# Changing a nanobody against a plasmid stabilization protein

The target is the plasmid stabilization protein of Sorangium cellulosum.

Target sequence: MKWTVDWTPTAIDSFQRIPWRDAERVAAAVYRLADTGEGALYVMPSDPTVMARLRIGSYRVRLTRDVRERVLRIWWVYRV

Starting nanobody, numbered sequentially along the chain: QVQLVESGGGLVQAGGSLKVSCAASGRFSTLYAMAWFRQAPGKEREFVSGISLFGRTEYADSVKGRFTISRDNTKNTVSLQMDSLKPEDTAVYYCAASQYVLSLLSPPDGYDYWGQGTQVTVSS

Predicted starting complex, target first:
């Protein structure tokens, strides 16, 4: 079942700070996760916020999942 | 369930300026891409300009340097500032949007939502 992607202002700002081709490629991976569930997604067991990380090459996207509303809320992207 | 409403069209003399705006409404959070297309009588709908959620822009060659697209993500609005207008710019201008990542230069069938259009007429 398809999930809605909700981009926070912080996420938009962080995506604007990376090369645009990378931003589009990483964003496409977010939408693929929302559509199909595919992606290298980690949930840290000890994180009380239940925040997940989606890995795309050297990039990480921090997101939360609202199961009730079926929303993937995107918080920011960073490079490792 | 996104509704797009255009405004700002009208009649202007050649060499003049006009700004068209598009407001998106609905319960969806954020549209990835917003774009302007135009259609003159007897012609196919053509791409004018587009802008992504992250600020990347594209322009048709015929409008580069004369038109400027801008976007307010908090209001889900897009505007097109049209300067140095020519009679050839006369058309119905349509706002279009996509929830998903796409090439901004995609043909019209790549865009999910459309407004009703606003008439721009440039007289000589």
């Amino acid at each position: 079942m398809k999930w809605t992607v909700d981009w926070t202002p912080t996420a938009i700002d962080s995506f604007q700070r990376i090369p645009w081709r990378d931003a589009e490629r990483v964003a496409a991976a977010v939408y693929r996760l929302a559509d199909t569930g595919e992606g290298a997604l980690y949930v840290m067991p000890s994180d009380p916020t239940v925040m997940a990380r989606l890995r795309i090459g050297s990039y990480r996207v921090r997101l939360t999942r609202d199961v009730r509303e079926r929303v993937l809320r995107i918080w920011w992207v960073y490079r490792v | 369930q996104v509704q797009l409403v255009e405004s700002g069209g009208g009649l202007v003399q050649a060499g003049g300026s006009l700004k068209v705006s598009c407001a998106a409404s609905g319960r969806f959070s954020t549209l990835y891409a917003m774009a302007w297309f135009r259609q003159a009588p007897g012609k196919e709908r053509e791409f004018v300009s587009g802008i992504s959620l992250f600020g990347r822009t594209e322009y048709a060659d015929s409008v580069k340097g004369r038109f400027t697209i801008s976007r307010d993500n908090t209001k889900n609005t897009v505007s097109l500032q049209m300067d140095s207008l020519k009679p050839e710019d006369t058309a119905v201008y349509y706002c279009a949007a996509s929830q998903y990542v796409l090439s901004l230069l995609s043909p019209p069938d790549g865009y999910d939502y459309w407004g009703q259009g606003t008439q721009v007429t440039v007289s000589s």

Every structure here is a prediction, and the effect of each change is computed from the modelled interface rather than measured.

## Mutant 1: Y32R

The starting nanobody is our first template, and its Y32, in CDR1, rests against target Y31. What happens if arginine takes its place?

Result: The change is predicted to destabilize the complex greatly, and the template stays. The mutant cannot be placed reliably on the target. A flexible, charged chain may be a poor substitute for a ring lying against another ring.

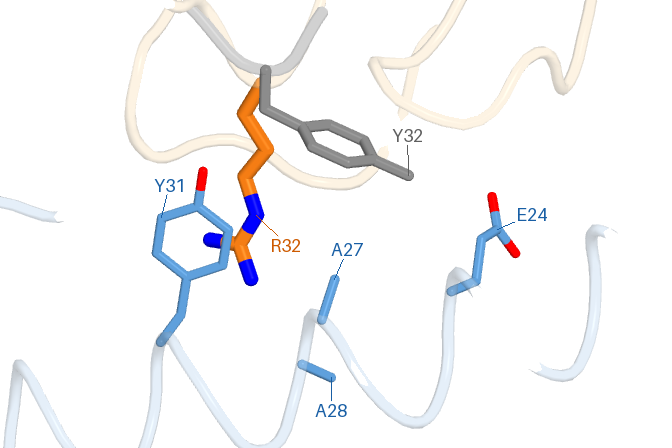
Y32R is shown near target E24, A27, A28 and Y31, with the old side chain gray, the new one orange and target residues blue. The close-ups each come from a single predicted structure, whose polar contacts are dashed; the text counts only contacts that most of the models share.

## Mutant 2: S29R/Y100L

Binder S29, in CDR1, has no consistent partner, while Y100, in CDR3, hydrogen-bonds to target K2 and lies against both K2 and Y31. How do arginine at 29 and leucine at 100 fare?

Result: The calculation disfavors the pair. R29 finds no lasting contact, and L100 only grazes target D35. Losing the tyrosine's ring and hydrogen bond is the likely cost, though neither change is tested alone.

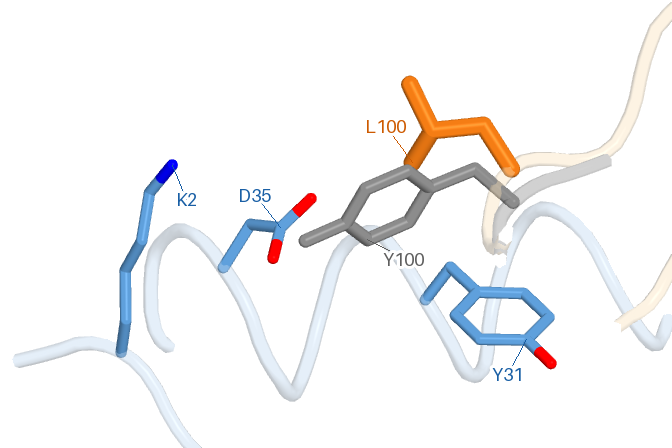
Y100L is shown with target K2, Y31 and D35.

## Mutant 3: Y32L/Y100D

Binder Y32 and Y100 both lean on target Y31, and Y100 also engages target K2. What if they become leucine and aspartate?

Result: This mutant is expected to hurt binding. L32 keeps target Y31 and adds W7, but D100 has no stable partner, and framework N73 loses target I12. The aspartate forms no salt bridge with target K2, so it probably gives up the tyrosine's contacts for nothing, although L32 may share the blame.

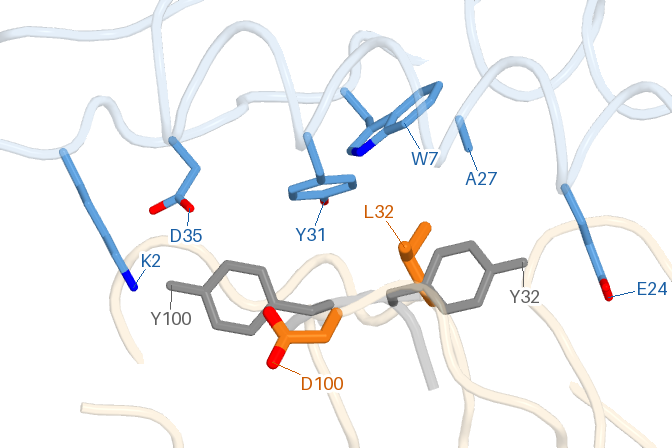
Y32L/Y100D is shown among target residues including K2, W7, Y31 and D35.

## Mutant 4: T30S/V101L

In CDR1, T30 just brushes target W7, and in CDR3, V101 sits on target A27 and Y31. What follows from trimming the first to serine and lengthening the second to leucine?

Result: The pair is predicted to be beneficial, and both changes enter the template. S30 settles against target W7, while L101 meets target A28 and Y31. Alanines leave room on a helix face, which a longer nonpolar side chain may fill better, but the credit cannot be divided between the changes.

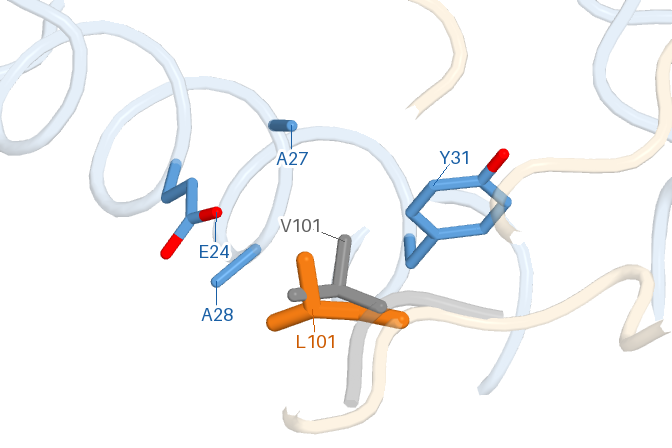
V101L is shown beside target E24, A27, A28 and Y31.

## Mutant 5: F28Y/Q99T

F28, in CDR1, makes no sustained contact with the target, and Q99, in CDR3, has a backbone hydrogen bond to target Y31. Do tyrosine at 28 and threonine at 99 make a difference?

Result: By the score, the mutant is inferior to the template. Y28 skims target D6, and T99 retains only a faint contact with target Y31. Threonine branches close to the backbone and might shift it enough to break the hydrogen bond, but Y28 could also be responsible.

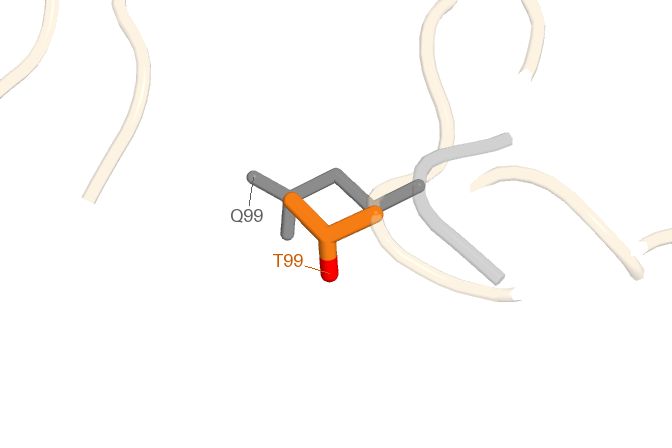
Q99T is shown with no target residue near enough to be drawn.

## Mutant 6: L53Q/R56F

In CDR2, L53 nestles against target W7 and I12, while R56 lies on target W20 and forms a salt bridge with E24. How does the complex respond to glutamine at 53 and phenylalanine at 56?

Result: The calculation strongly disfavors them, and no trustworthy arrangement emerges. Glutamine brings a polar amide to a nonpolar patch, and phenylalanine cannot pair with the charge of target E24. Either could account for the loss.

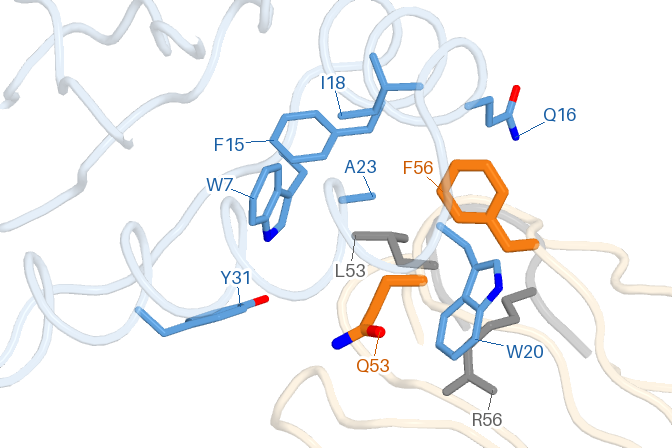
L53Q/R56F is shown among target residues including W7, F15, Q16 and W20.

## Mutant 7: F54Y/G55V

F54, in CDR2, touches target W7, I12, F15 and A27, and its neighbor G55 hardly reaches target Q16. What do a hydroxyl on the ring and a valine next door do?

Result: Together they are predicted to be deleterious. Y54 keeps target F15 and A27 but trades W7 and I12 for A23 and E24. Binder V55 meets target Q16 and binder L53 gains target F15, yet binder Q99 and Y100 both lose their hold on target Y31. The hydroxyl may steer the ring out of its nonpolar site, or valine may strain a turn that suits glycine.

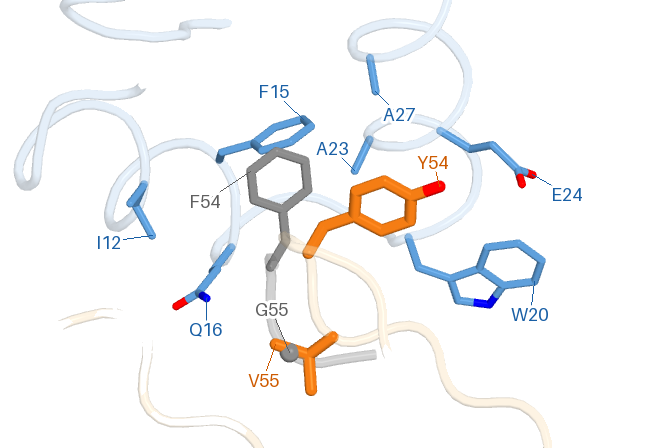
F54Y/G55V is shown among target residues including I12, F15, Q16, A23, E24 and A27.

## Mutant 8: F28Y/D109E

Neither F28 in CDR1 nor D109 in CDR3 holds a steady contact with the target. What should we expect from tyrosine and glutamate there?

Result: The pair is expected to hurt a great deal. Y28 lightly touches target D6, and E109 still has no partner. These contacts do not explain so large a loss.

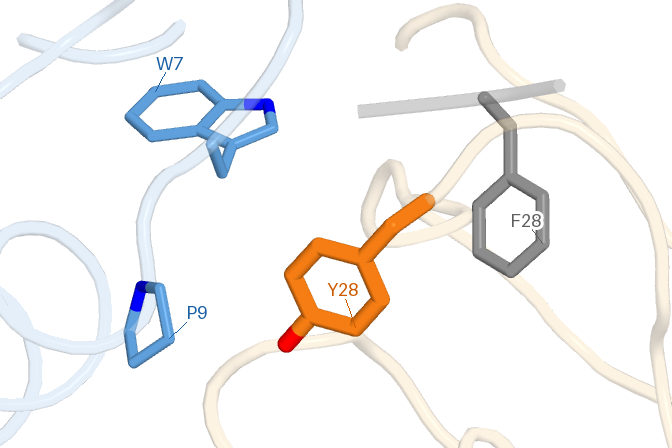
F28Y is shown near target W7 and P9, with the old binder laid onto the new pose.

## Mutant 9: F28Y/L105F

Like binder F28, L105 in CDR3 has no regular partner on the target. What if phenylalanine at 105 accompanies tyrosine at 28?

Result: This mutant is far inferior by the score. Its position on the target is uncertain, so there are no contacts from which to read a cause.

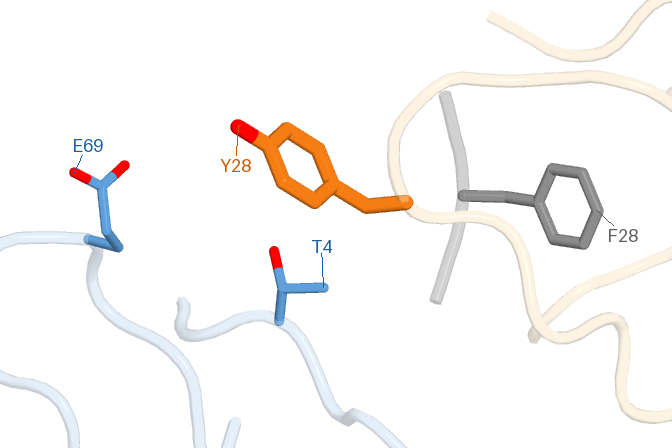
F28Y is shown near target T4 and E69, with the mutant laid onto the template's pose.

## Mutant 10: F28Y

Binder F28 still has no persistent target contact in the template. What does adding a hydroxyl do by itself?

Result: On its own, it is predicted to be highly deleterious, and F28 stays. Y28 now lies against target T4, D6 and V71, so new contacts need not mean a better design. They leave the penalty unexplained, but F28Y becomes a plausible contributor in the earlier pairs that contain it.

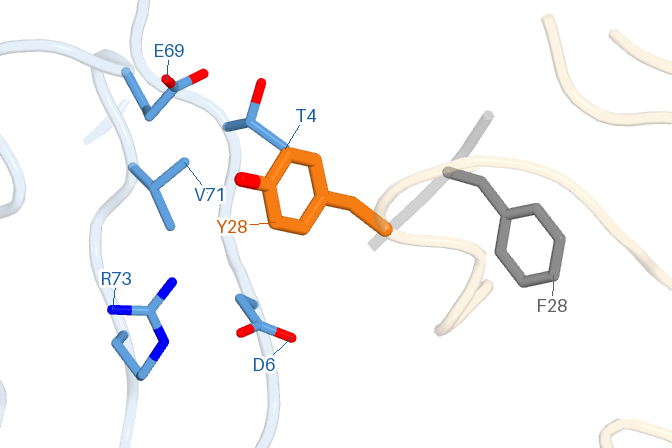
F28Y is shown with target T4, D6, E69, V71 and R73.

## Mutant 11: R56D/L101I

Binder R56 rests on target W20 and pairs with E24, while binder L101 covers target A28 and Y31. What comes of reversing the charge at 56 and moving the branch point at 101?

Result: A large destabilization of the complex is predicted, with no dependable placement of the binder. Aspartate would replace attraction to target E24 with repulsion, a likely cause, though isoleucine's part is not isolated.

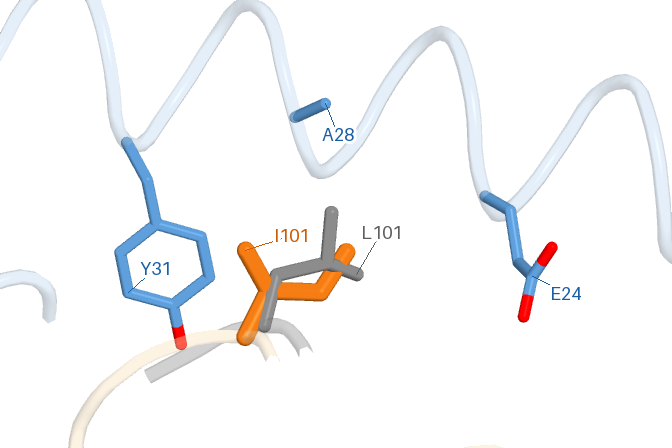
L101I is shown beside target E24, A28 and Y31.

## Mutant 12: L53F

Binder L53 sits against the nonpolar side chains of target W7 and I12. How does an aromatic ring fare there?

Result: Phenylalanine is heavily disfavored by the calculation, which finds no convincing way to seat the binder. Since the side chain is still nonpolar, its size or shape is the probable difficulty.

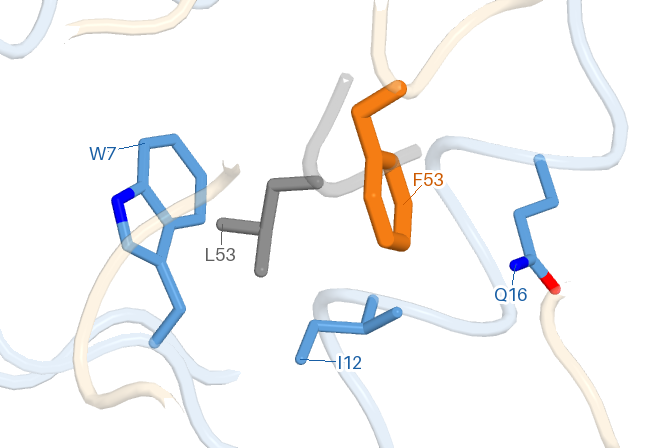
L53F is shown with target W7, I12 and Q16.

## Mutant 13: L53I

Isoleucine has the same atoms as leucine but branches nearer the backbone. Does that matter where binder L53 meets target W7 and I12?

Result: The change is predicted to stabilize the complex, and it joins T30S/V101L in the template. I53 keeps the same partners. Binder F54 gains a backbone hydrogen bond to target Q16, while target Y31 loses its hydrogen bond with binder Q99 and its packing with binder Y100. The new branching may seat CDR2 more snugly without adding bulk.

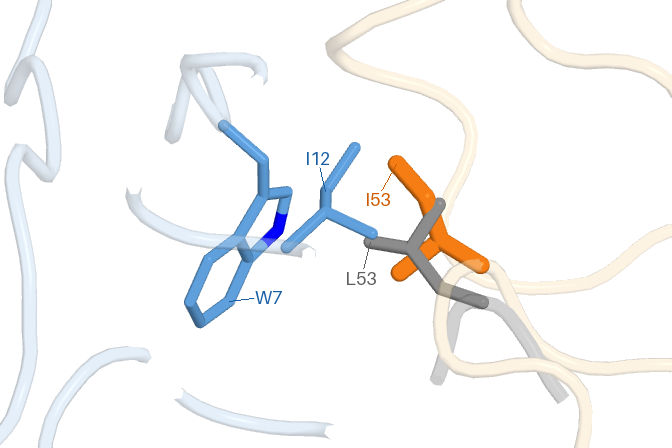
L53I is shown against target W7 and I12.

## Mutant 14: F28Y/L101V

In the new template, F28 lacks a settled contact, and L101 lies on target A28 and Y31. What happens with tyrosine at 28 and a return to valine at 101?

Result: The combination is expected to hurt severely, and its bound arrangement is unresolved. Valine's shorter reach may contribute, but F28Y alone produces a large loss on the previous template.

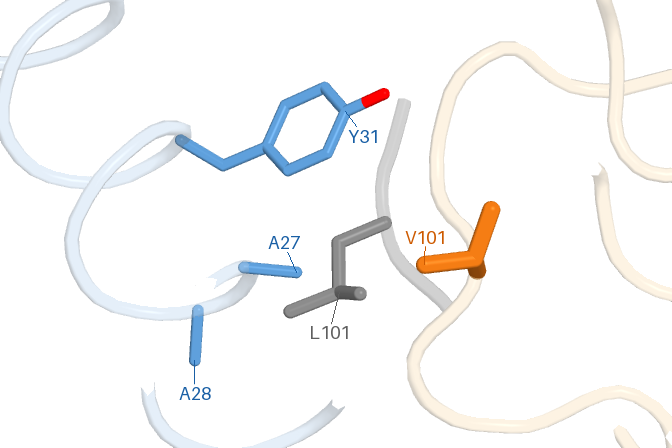
L101V is shown near target A27, A28 and Y31, with the mutant laid onto the template's pose.

## Mutant 15: F28Y/D109E

Binder F28 and D109 remain without firm target contacts. How do tyrosine and glutamate behave now that the template carries I53?

Result: Again the pair is strongly disfavored by the calculation, this time without a reliable placement. Whatever the cause, I53 does not remove it.

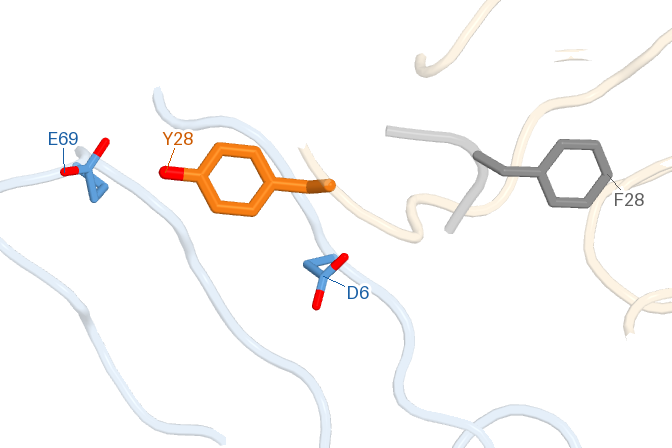
F28Y is shown near target D6 and E69, with the mutant laid onto the template's pose.

## Mutant 16: R27S/L101F

R27, in CDR1, makes only glancing contact with target T4, D6 and V71, and binder L101 rests on target A28 and Y31. What do a small serine at 27 and a phenylalanine at 101 bring?

Result: The mutant is superior by the score and becomes the template. S27 has no steady partner, while F101 spreads across target E24, A27, A28 and Y31. The broad ring probably covers this helix face more fully, and removing the arginine may let CDR1 approach the target's strand. Neither change is tested separately.

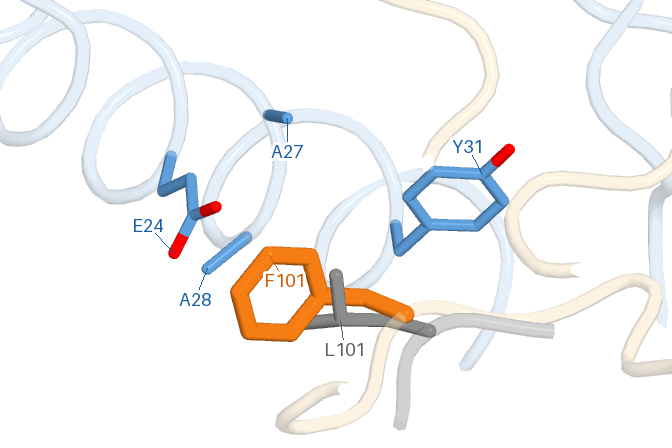
L101F is shown beside target E24, A27, A28 and Y31.

## Mutant 17: S29R/R56Q

Binder S29 now hydrogen-bonds to target T4, and binder R56 lies along target W20 and E24, forming a salt bridge with the latter. What if 29 becomes arginine and 56 becomes glutamine?

Result: The pair is predicted to be deleterious, so the template stands. R29 touches target D6 and V71 and forms a salt bridge with target E69, but also comes near the positive charge of target R73. Q56 keeps only target W20, and binder S30 loses its hydrogen bonds to target V5 and D6. The new salt bridge apparently cannot pay for the repulsion and the lost bonds.

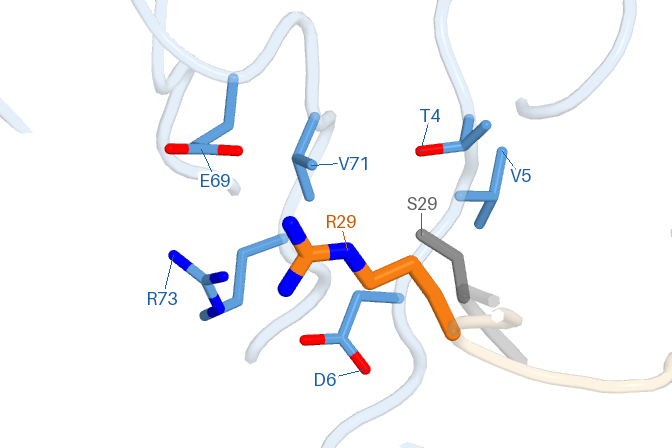
S29R is shown with target T4, V5, D6, E69, V71 and R73.

## The design carrying R27S/T30S/L53I/V101F

The best design is mutant 16, which reaches F101 by way of leucine. It is far superior to the starting nanobody by the score, and its interface is predicted with confidence.

Final sequence: QVQLVESGGGLVQAGGSLKVSCAASGSFSSLYAMAWFRQAPGKEREFVSGISIFGRTEYADSVKGRFTISRDNTKNTVSLQMDSLKPEDTAVYYCAASQYFLSLLSPPDGYDYWGQGTQVTVSS

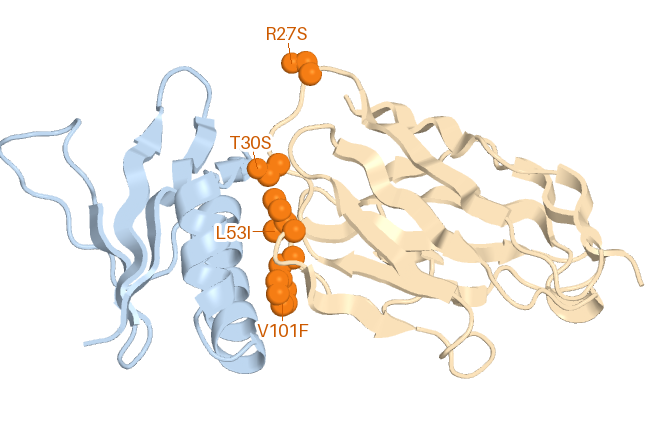
The whole final complex is shown with the target pale blue, the binder pale orange and the side chains that differ from the start as orange spheres.

What, then, does this target want from a binder? The predictions favor nonpolar side chains of the right shape at the center of the interface. Binder I53 fits against target W7 and I12, and binder F54 covers those residues along with F15 and A27, adding a backbone hydrogen bond to target Q16. Binder F101 lays a broad ring along the target helix from E24 to Y31, and binder Y32 also leans on target Y31.

Around this center, the favored designs keep a positive R56 against target W20 and E24, and a tyrosine at 100 against target K2. Along the target's strand they use small polar residues. Binder S29 hydrogen-bonds to target T4, while binder S30 pairs backbone to backbone with target V5 and hydrogen-bonds to target D6 and the backbone of W7.

The predictions argue most directly against tyrosine at binder position 28 and phenylalanine at 53, each tested alone, as is the equally unwelcome arginine at 32. With less certainty, because the changes come in pairs, they also disfavor replacing binder F54, G55 or Y100, putting arginine at 29 or glutamine at 53, and removing or reversing the charge at 56.